# Minibinder substitutions against an anion-transporting ATPase-like domain

The target was an anion-transporting ATPase-like domain-containing protein from Actinomycetes bacterium.

Target sequence: MLSDAHRCKVMMVTTPAMTPVSETAEAADDIVESVHVNLTPIVVNKCEALVPAIDVTHLSADMREAYQYARDKQSAQEDALAVLTDSLELPQLHLSRHRLNGAELIEAISGELSTAIAGLS

Starting binder: GEYDLDFEILKNVDFKKLPELLILSDSENEDVSFAVVIFDEDNEIVGVFYFSKSKKKFIKIYEKN

Predicted starting complex, target first:
């Protein structure tokens, strides 16, 4: 129950895409207007790995398409994160997208979360 | 509105429970936009919700007790 704001703490968990970020920011505003709550740093889940700029002249046409797709995804992620930063003055904890399951996934997220929290100070 | 930033949760976060609940809210479900985790005064997780892209409302996935 959120009836007592000094007793409630809220962690928002979003992803680095424009619609999730926009909806997260709207929800955060609605929550703080409705009740007095504390917000934690925001968790941004499923962040894609950085794709380094490379010389594409040696890549096949198919590989250039795949590379450009990955670069476009990175650019869209960067745009969404910029909007998140402009919309909410919360520190961000970035967690990577993992291709793991079960206990391995839990351990990977746990380790990243611990590292990200340590980096806030 | 205004909001207060709270770092105290991070002092005693449950590094097993929180990841488990994050996975539940992010189950490769195309309908999840974002999630909300609610903590009590003792920094215990008492609720988790996700926002449905299609329904445009919150869906509860965990409640303590």
């Amino acid at each position: 129950m959120l009836s007592d704001a000094h007793r409630c703490k809220v962690m928002m968990v979003t992803t680095p895409a424009m619609t999730p970020v926009s909806e997260t920011a709207e929800a955060a505003d609605d929550i703080v207007e409705s009740v007095h709550v504390n917000l934690t740093p925001i968790v941004v889940n499923k962040c894609e790995a950085l794709v380094p700029a490379i010389d594409v002249t040696h890549l096949s046409a198919d590989m250039r398409e795949a590379y450009q797709y990955a670069r476009d995804k990175q650019s869209a992620q960067e745009d969404a994160l910029a909007v998140l930063t402009d919309s909410l003055e919360l520190p961000q904890l970035h967690l990577s997208r993992h291709r793991l399951n079960g206990a391995e996934l839990i351990e990977a997220i746990s380790g990243e979360l611990s590292t990200a929290i340590a980096g806030l100070s | 509105g205004e909001y207060d930033l709270d770092f105290e949760i991070l002092k005693n976060v449950d590094f097993k429970k929180l990841p488990e609940l994050l996975i539940l809210s992010d189950s490769e479900n195309e309908d999840v936009s974002f999630a909300v985790v609610i903590f009590d005064e003792d920094n215990e997780i008492v609720g988790v919700f996700y926002f449905s892209k299609s329904k445009k409302k919150f869906i509860k996935i965990y409640e303590k007790n």

All structures and outcomes below were computed, and none was measured.

## Step 1: Y3S, F39W, F51Y

With Y3S, F39W and F51Y, the binder ranked about level with the start, which remained the working design. Serine lost the loop tyrosine's packing against target V32, L39 and L90. On the binder's strands, W39 still lay against target K9 and M11, and Y51 against target E23.

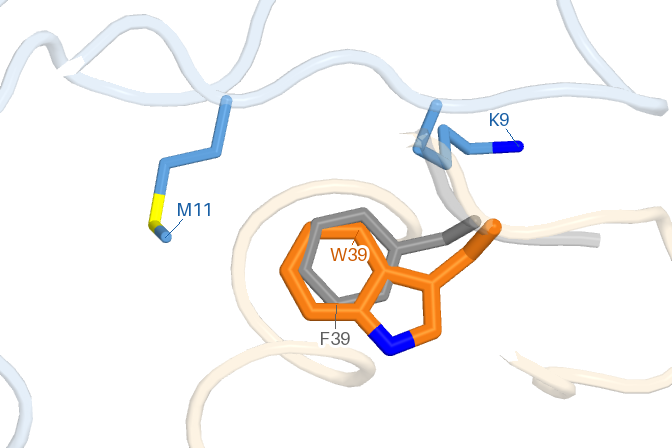
F39W beside target K9 and M11, with the old side chain gray, the new one orange and target residues blue. Dashes in these pictures mark polar contacts in a single prediction; some don't hold up in repeat predictions, and the text doesn't count them.

## Step 2: A35S, V36L, F51Y

A35S, V36L and F51Y came out ahead in the prediction and were carried forward. In the binder's first strand, V36 had only grazed the target, whereas the longer leucine reached target V10, M12 and I31. S35 kept the backbone hydrogen bond to target V13, and Y51 still met target E23. Added nonpolar packing was a plausible cause, although no substitution was isolated.

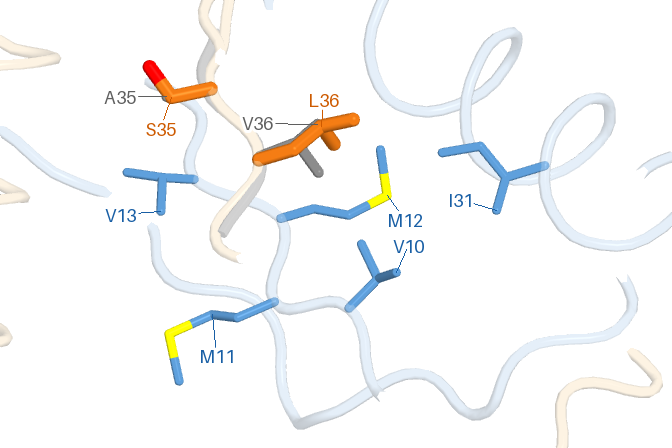
V36L and A35S with target V10, M11, M12, V13 and I31.

## Step 3: I23L, D26N, L36N

The variant carrying I23L, D26N and L36N ranked lower than the working design. Neutral asparagine at loop position 26 gave up the salt bridge to target K46, and polar N36 no longer reached target M12 or I31. In the binder's second helix, L23 lost target I109. Any of these losses could have contributed.

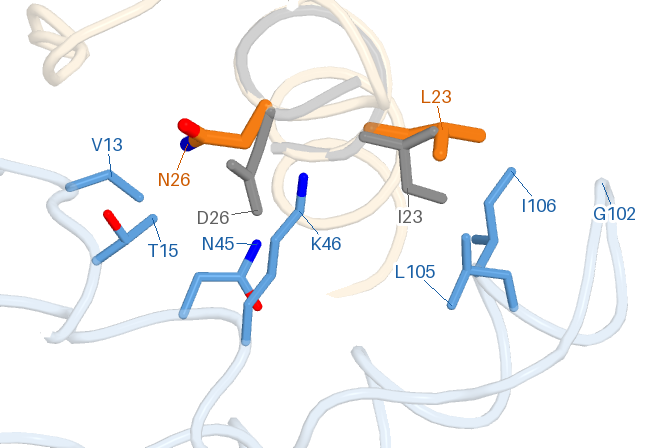
D26N and I23L near target N45, K46, L105 and I106.

## Step 4: L22F, E28M

L22F with E28M came out behind. The helical phenylalanine added target L95 and I109 to leucine's contact with target V13, but uncharged methionine lost the loop's salt bridges to target K46 and R97. The missing charge, or crowding by the ring, may have outweighed the extra packing.

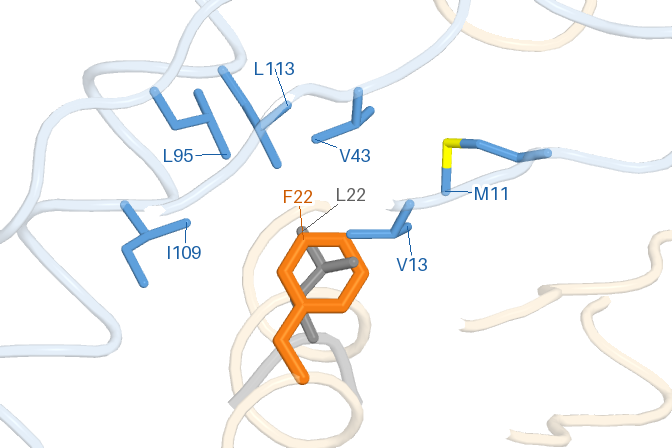
L22F among target V13, L95 and I109.

## Step 5: P19L, E41D

A lower ranking followed P19L and E41D. Leucine met the same target helix residues as proline, I106, I109 and S110, while neighboring binder L18 lost target L113. At loop position 41, aspartate kept the charge but was apparently too short to bridge to target R7.

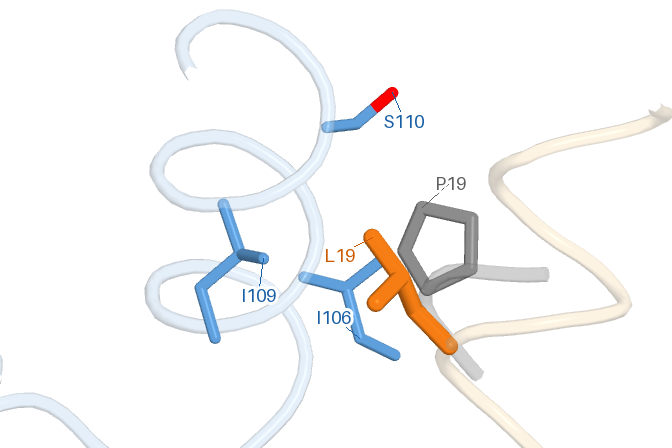
P19L against target I106, I109 and S110.

## Step 6: V13I, L22V, Y51N

Together, V13I, L22V and Y51N ranked far lower. The binder's loop residue 13 lost target I117, and the shorter V22 touched target I109 instead of target V13. N51 replaced ring packing on target E23 with a hydrogen bond, probably a poor trade at an exposed site where water competes.

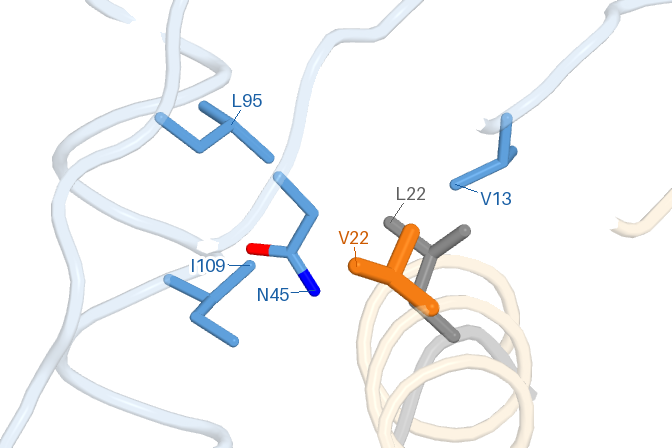
L22V near target V13 and I109.

## Step 7: L10Q, L22R, F34L

L10Q, L22R and F34L came out far behind. Q10, in the first helix, kept its packing and added a hydrogen bond to target T40. R22 scarcely met the target, its charge probably ill suited to leucine's nonpolar site. On the first strand, L34 lost the ring's contacts with target M12, T14 and A27. The binder also shifted position, further obscuring individual effects.

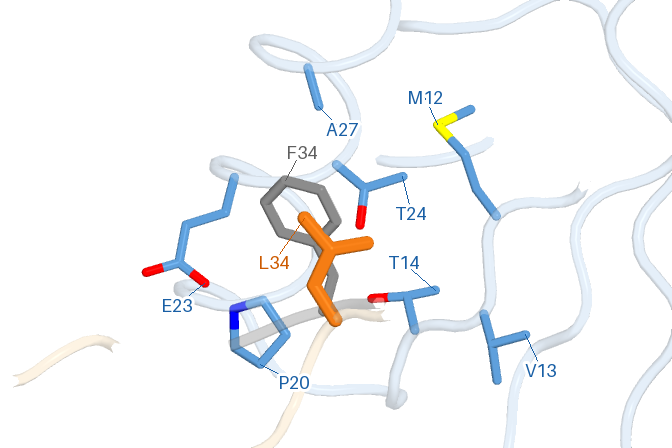
F34L with target M12, T14, E23, T24 and A27.

## Step 8: D26S, F34T

The pair D26S and F34T ranked lower. Serine preserved hydrogen bonds to target N45 and K46 but could not form the salt bridge. Threonine packed against and hydrogen-bonded to target T24 alone, leaving the rest of the phenylalanine's broad site uncovered. Small polar groups seemed insufficient replacements for charge and bulk.

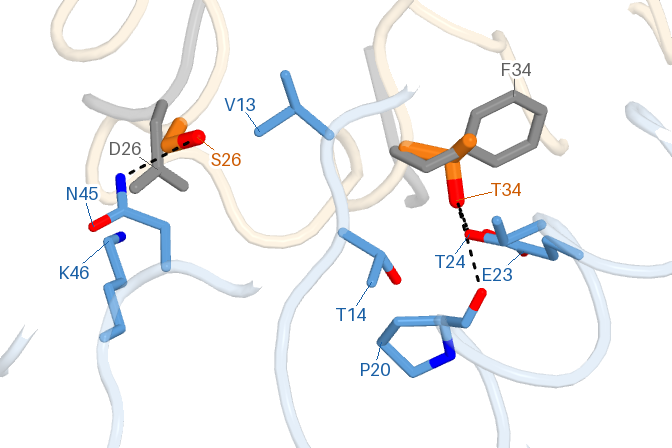
F34T and D26S near target T24, N45 and K46.

## Step 9: Y3F, L22A, I23A

The prediction placed Y3F, L22A and I23A behind the working design. Without a hydroxyl, F3 lost the hydrogen bond to target D29 but kept most of its packing. The alanines withdrew the second helix's side chains from target V13, L105, I106 and I109, probably leaving that nonpolar surface underfilled.

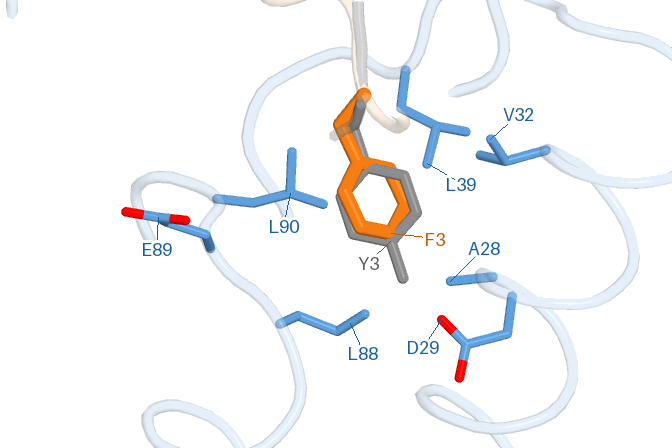
Y3F beside target D29, V32, L39, L88 and L90.

## Step 10: D4H, F15H, N43Q

The loop substitutions D4H, F15H and N43Q left the ranking essentially unchanged and were not kept. H4 retained the backbone bond to target L39, which needs no particular side chain. H15 traded packing on target L113 and I117 for a hydrogen bond to target S114, and Q43 lost its bond to target K9.

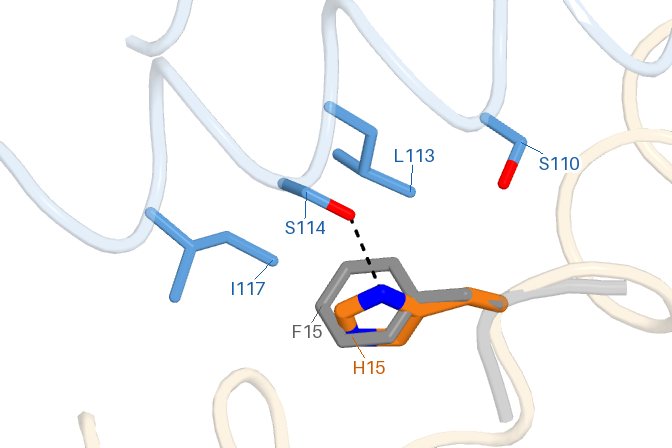
F15H with target S110, L113, S114 and I117.

## Step 11: L18M, E41R

L18M and E41R came out behind. In the second helix, methionine kept target M11 but lost target L113. The charge reversal at binder position 41 removed the salt bridge to target R7 and left only glancing contacts. The two effects could not be separated.

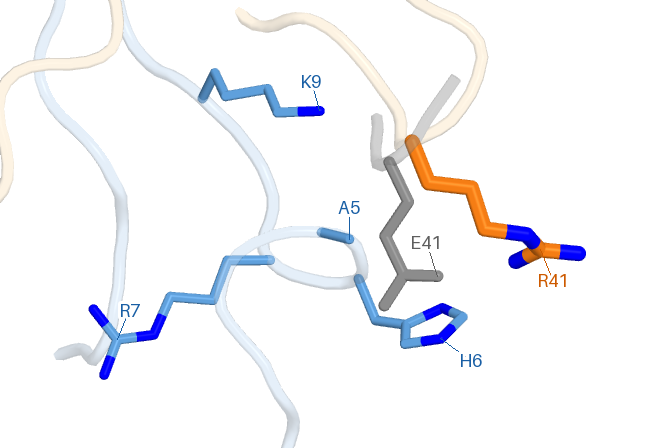
E41R near target A5, H6, R7 and K9.

## Step 12: V37F, E41R

V37F with E41R ranked about the same as the working design, which was retained. F37 kept the strand's backbone bond to target M11 and added packing on target M11 and V13. R41 again lacked the salt bridge, but here hydrogen-bonded to target H6 and K9. These gains may have offset its loss.

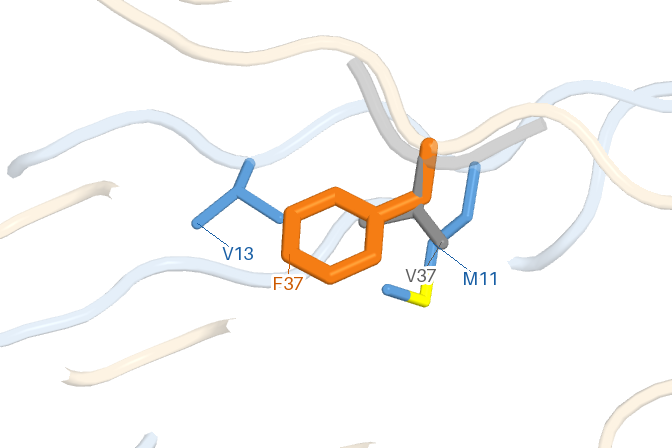
V37F against target M11 and V13.

## Step 13: D6Q, F7Y, F39Q

With D6Q, F7Y and F39Q, the binder ranked lower. Q6 lost the salt bridge to target K9 and the backbone bond to target L39. Y7 moved from target P41 and P91 toward target I117 and S121, while Q39 kept its backbone bond but shed its packing. Binder Y3 also lost much of its site, suggesting a rearranged N-terminal segment.

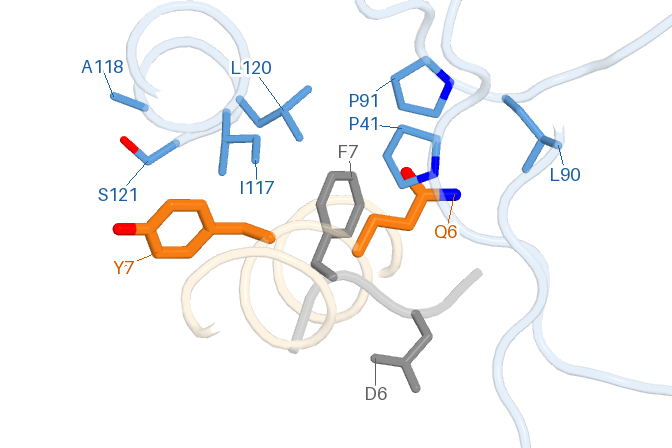
D6Q and F7Y near target P41, P91, I117 and S121.

## Step 14: Y51N, K56R

Y51N and K56R came out far behind. On the third strand, arginine preserved the salt bridge to target E23. N51 again exchanged packing on that glutamate for a hydrogen bond, and binder F34 lost target M12. Both Y51N variants fared very poorly, hinting that the ring supported the interface or the binder's own sheet, although neither isolated it.

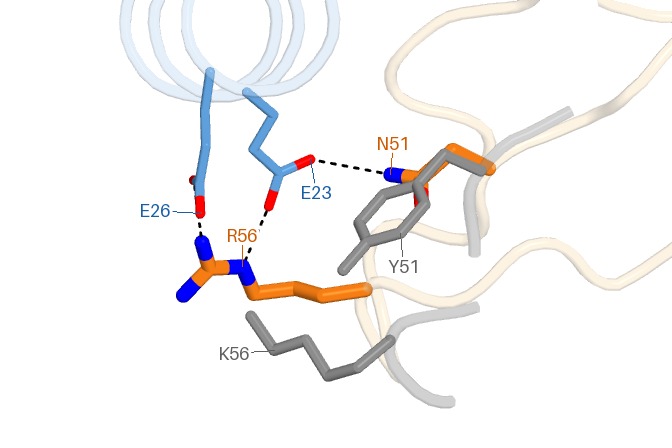
K56R and Y51N with target E23 and E26.

## Step 15: L36K, N43F

L36K and N43F tied approximately with the working design and were not adopted. Lysine gave up close packing on target V10, M12 and I31, and F43 lost the hydrogen bond to target K9. The contacts did not readily explain this tolerance, which cautioned against crediting L36 alone for step 2.

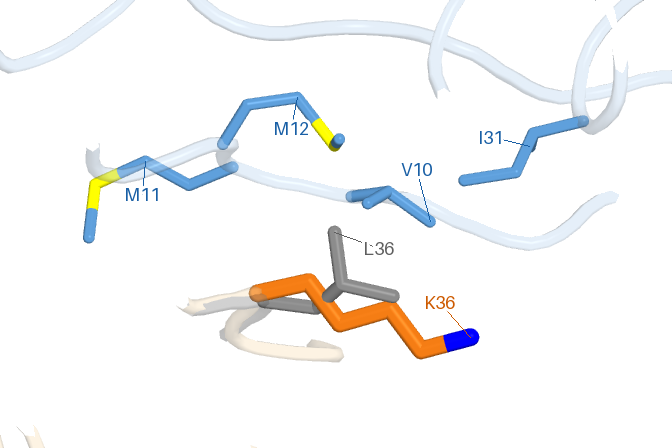
L36K near target V10, M11, M12 and I31.

## Step 16: F15L, V37I

F15L and V37I ranked higher and became the working design. L15 kept the backbone bond to target S110 but lost the ring's packing on target L113, S114 and I117. I37 added packing on target M11 and V13 while retaining a branched side chain suited to a strand. That may have helped, though F37 had reached the same residues in a variant that only tied.

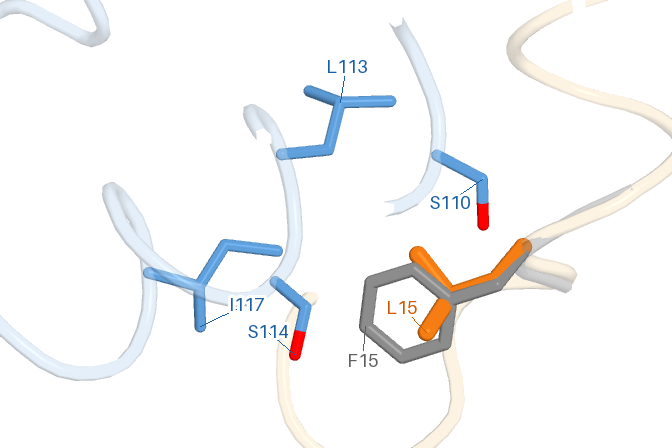
F15L beside target S110, L113, S114 and I117.

## The resulting design and the target's preferences

The best design combined F15L, A35S, V36L, V37I and F51Y. It ranked higher than the start, with a confidently predicted interface.

Final binder: GEYDLDFEILKNVDLKKLPELLILSDSENEDVSFSLIIFDEDNEIVGVFYYSKSKKKFIKIYEKN

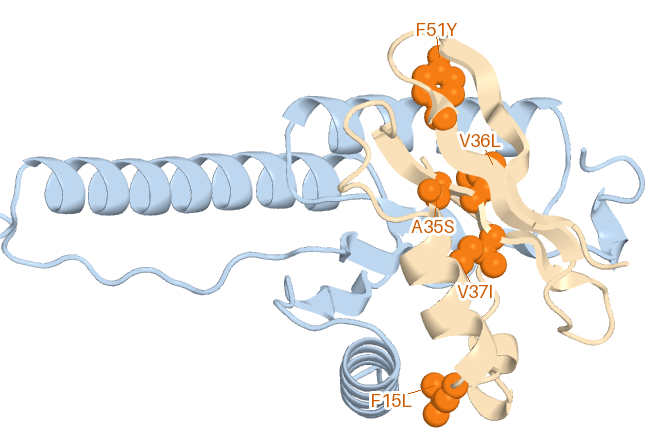
The final complex, with the target pale blue, the binder pale orange and side chains differing from the start as orange spheres.

The predictions favored a binder strand paired with target K9, M11 and V13 through the backbone of binder positions 39, 37 and 35. The preferred side chains there were large and nonpolar: F34, L36, I37 and F39. On the helical side, binder L18, P19, L22 and I23 covered target M11, V13 and the L105 to L113 stretch. Binder Y3 and F7 added aromatic packing near target L90 and P91.

Around this core, the favored designs placed acidic binder residues opposite target bases: D6 at K9, D26 at K46, E28 at K46 and R97, and, less decisively, E41 at R7. Target E23 was met by an aromatic ring at binder position 51 and a positive charge at 56. Binder positions 4, 15 and 43 appeared tolerant.

Because substitutions came in groups, individual preferences remained inferences. The predictions argued against shrinking binder residues 34 or 51, replacing L22, and neutralizing D6, D26 or E28.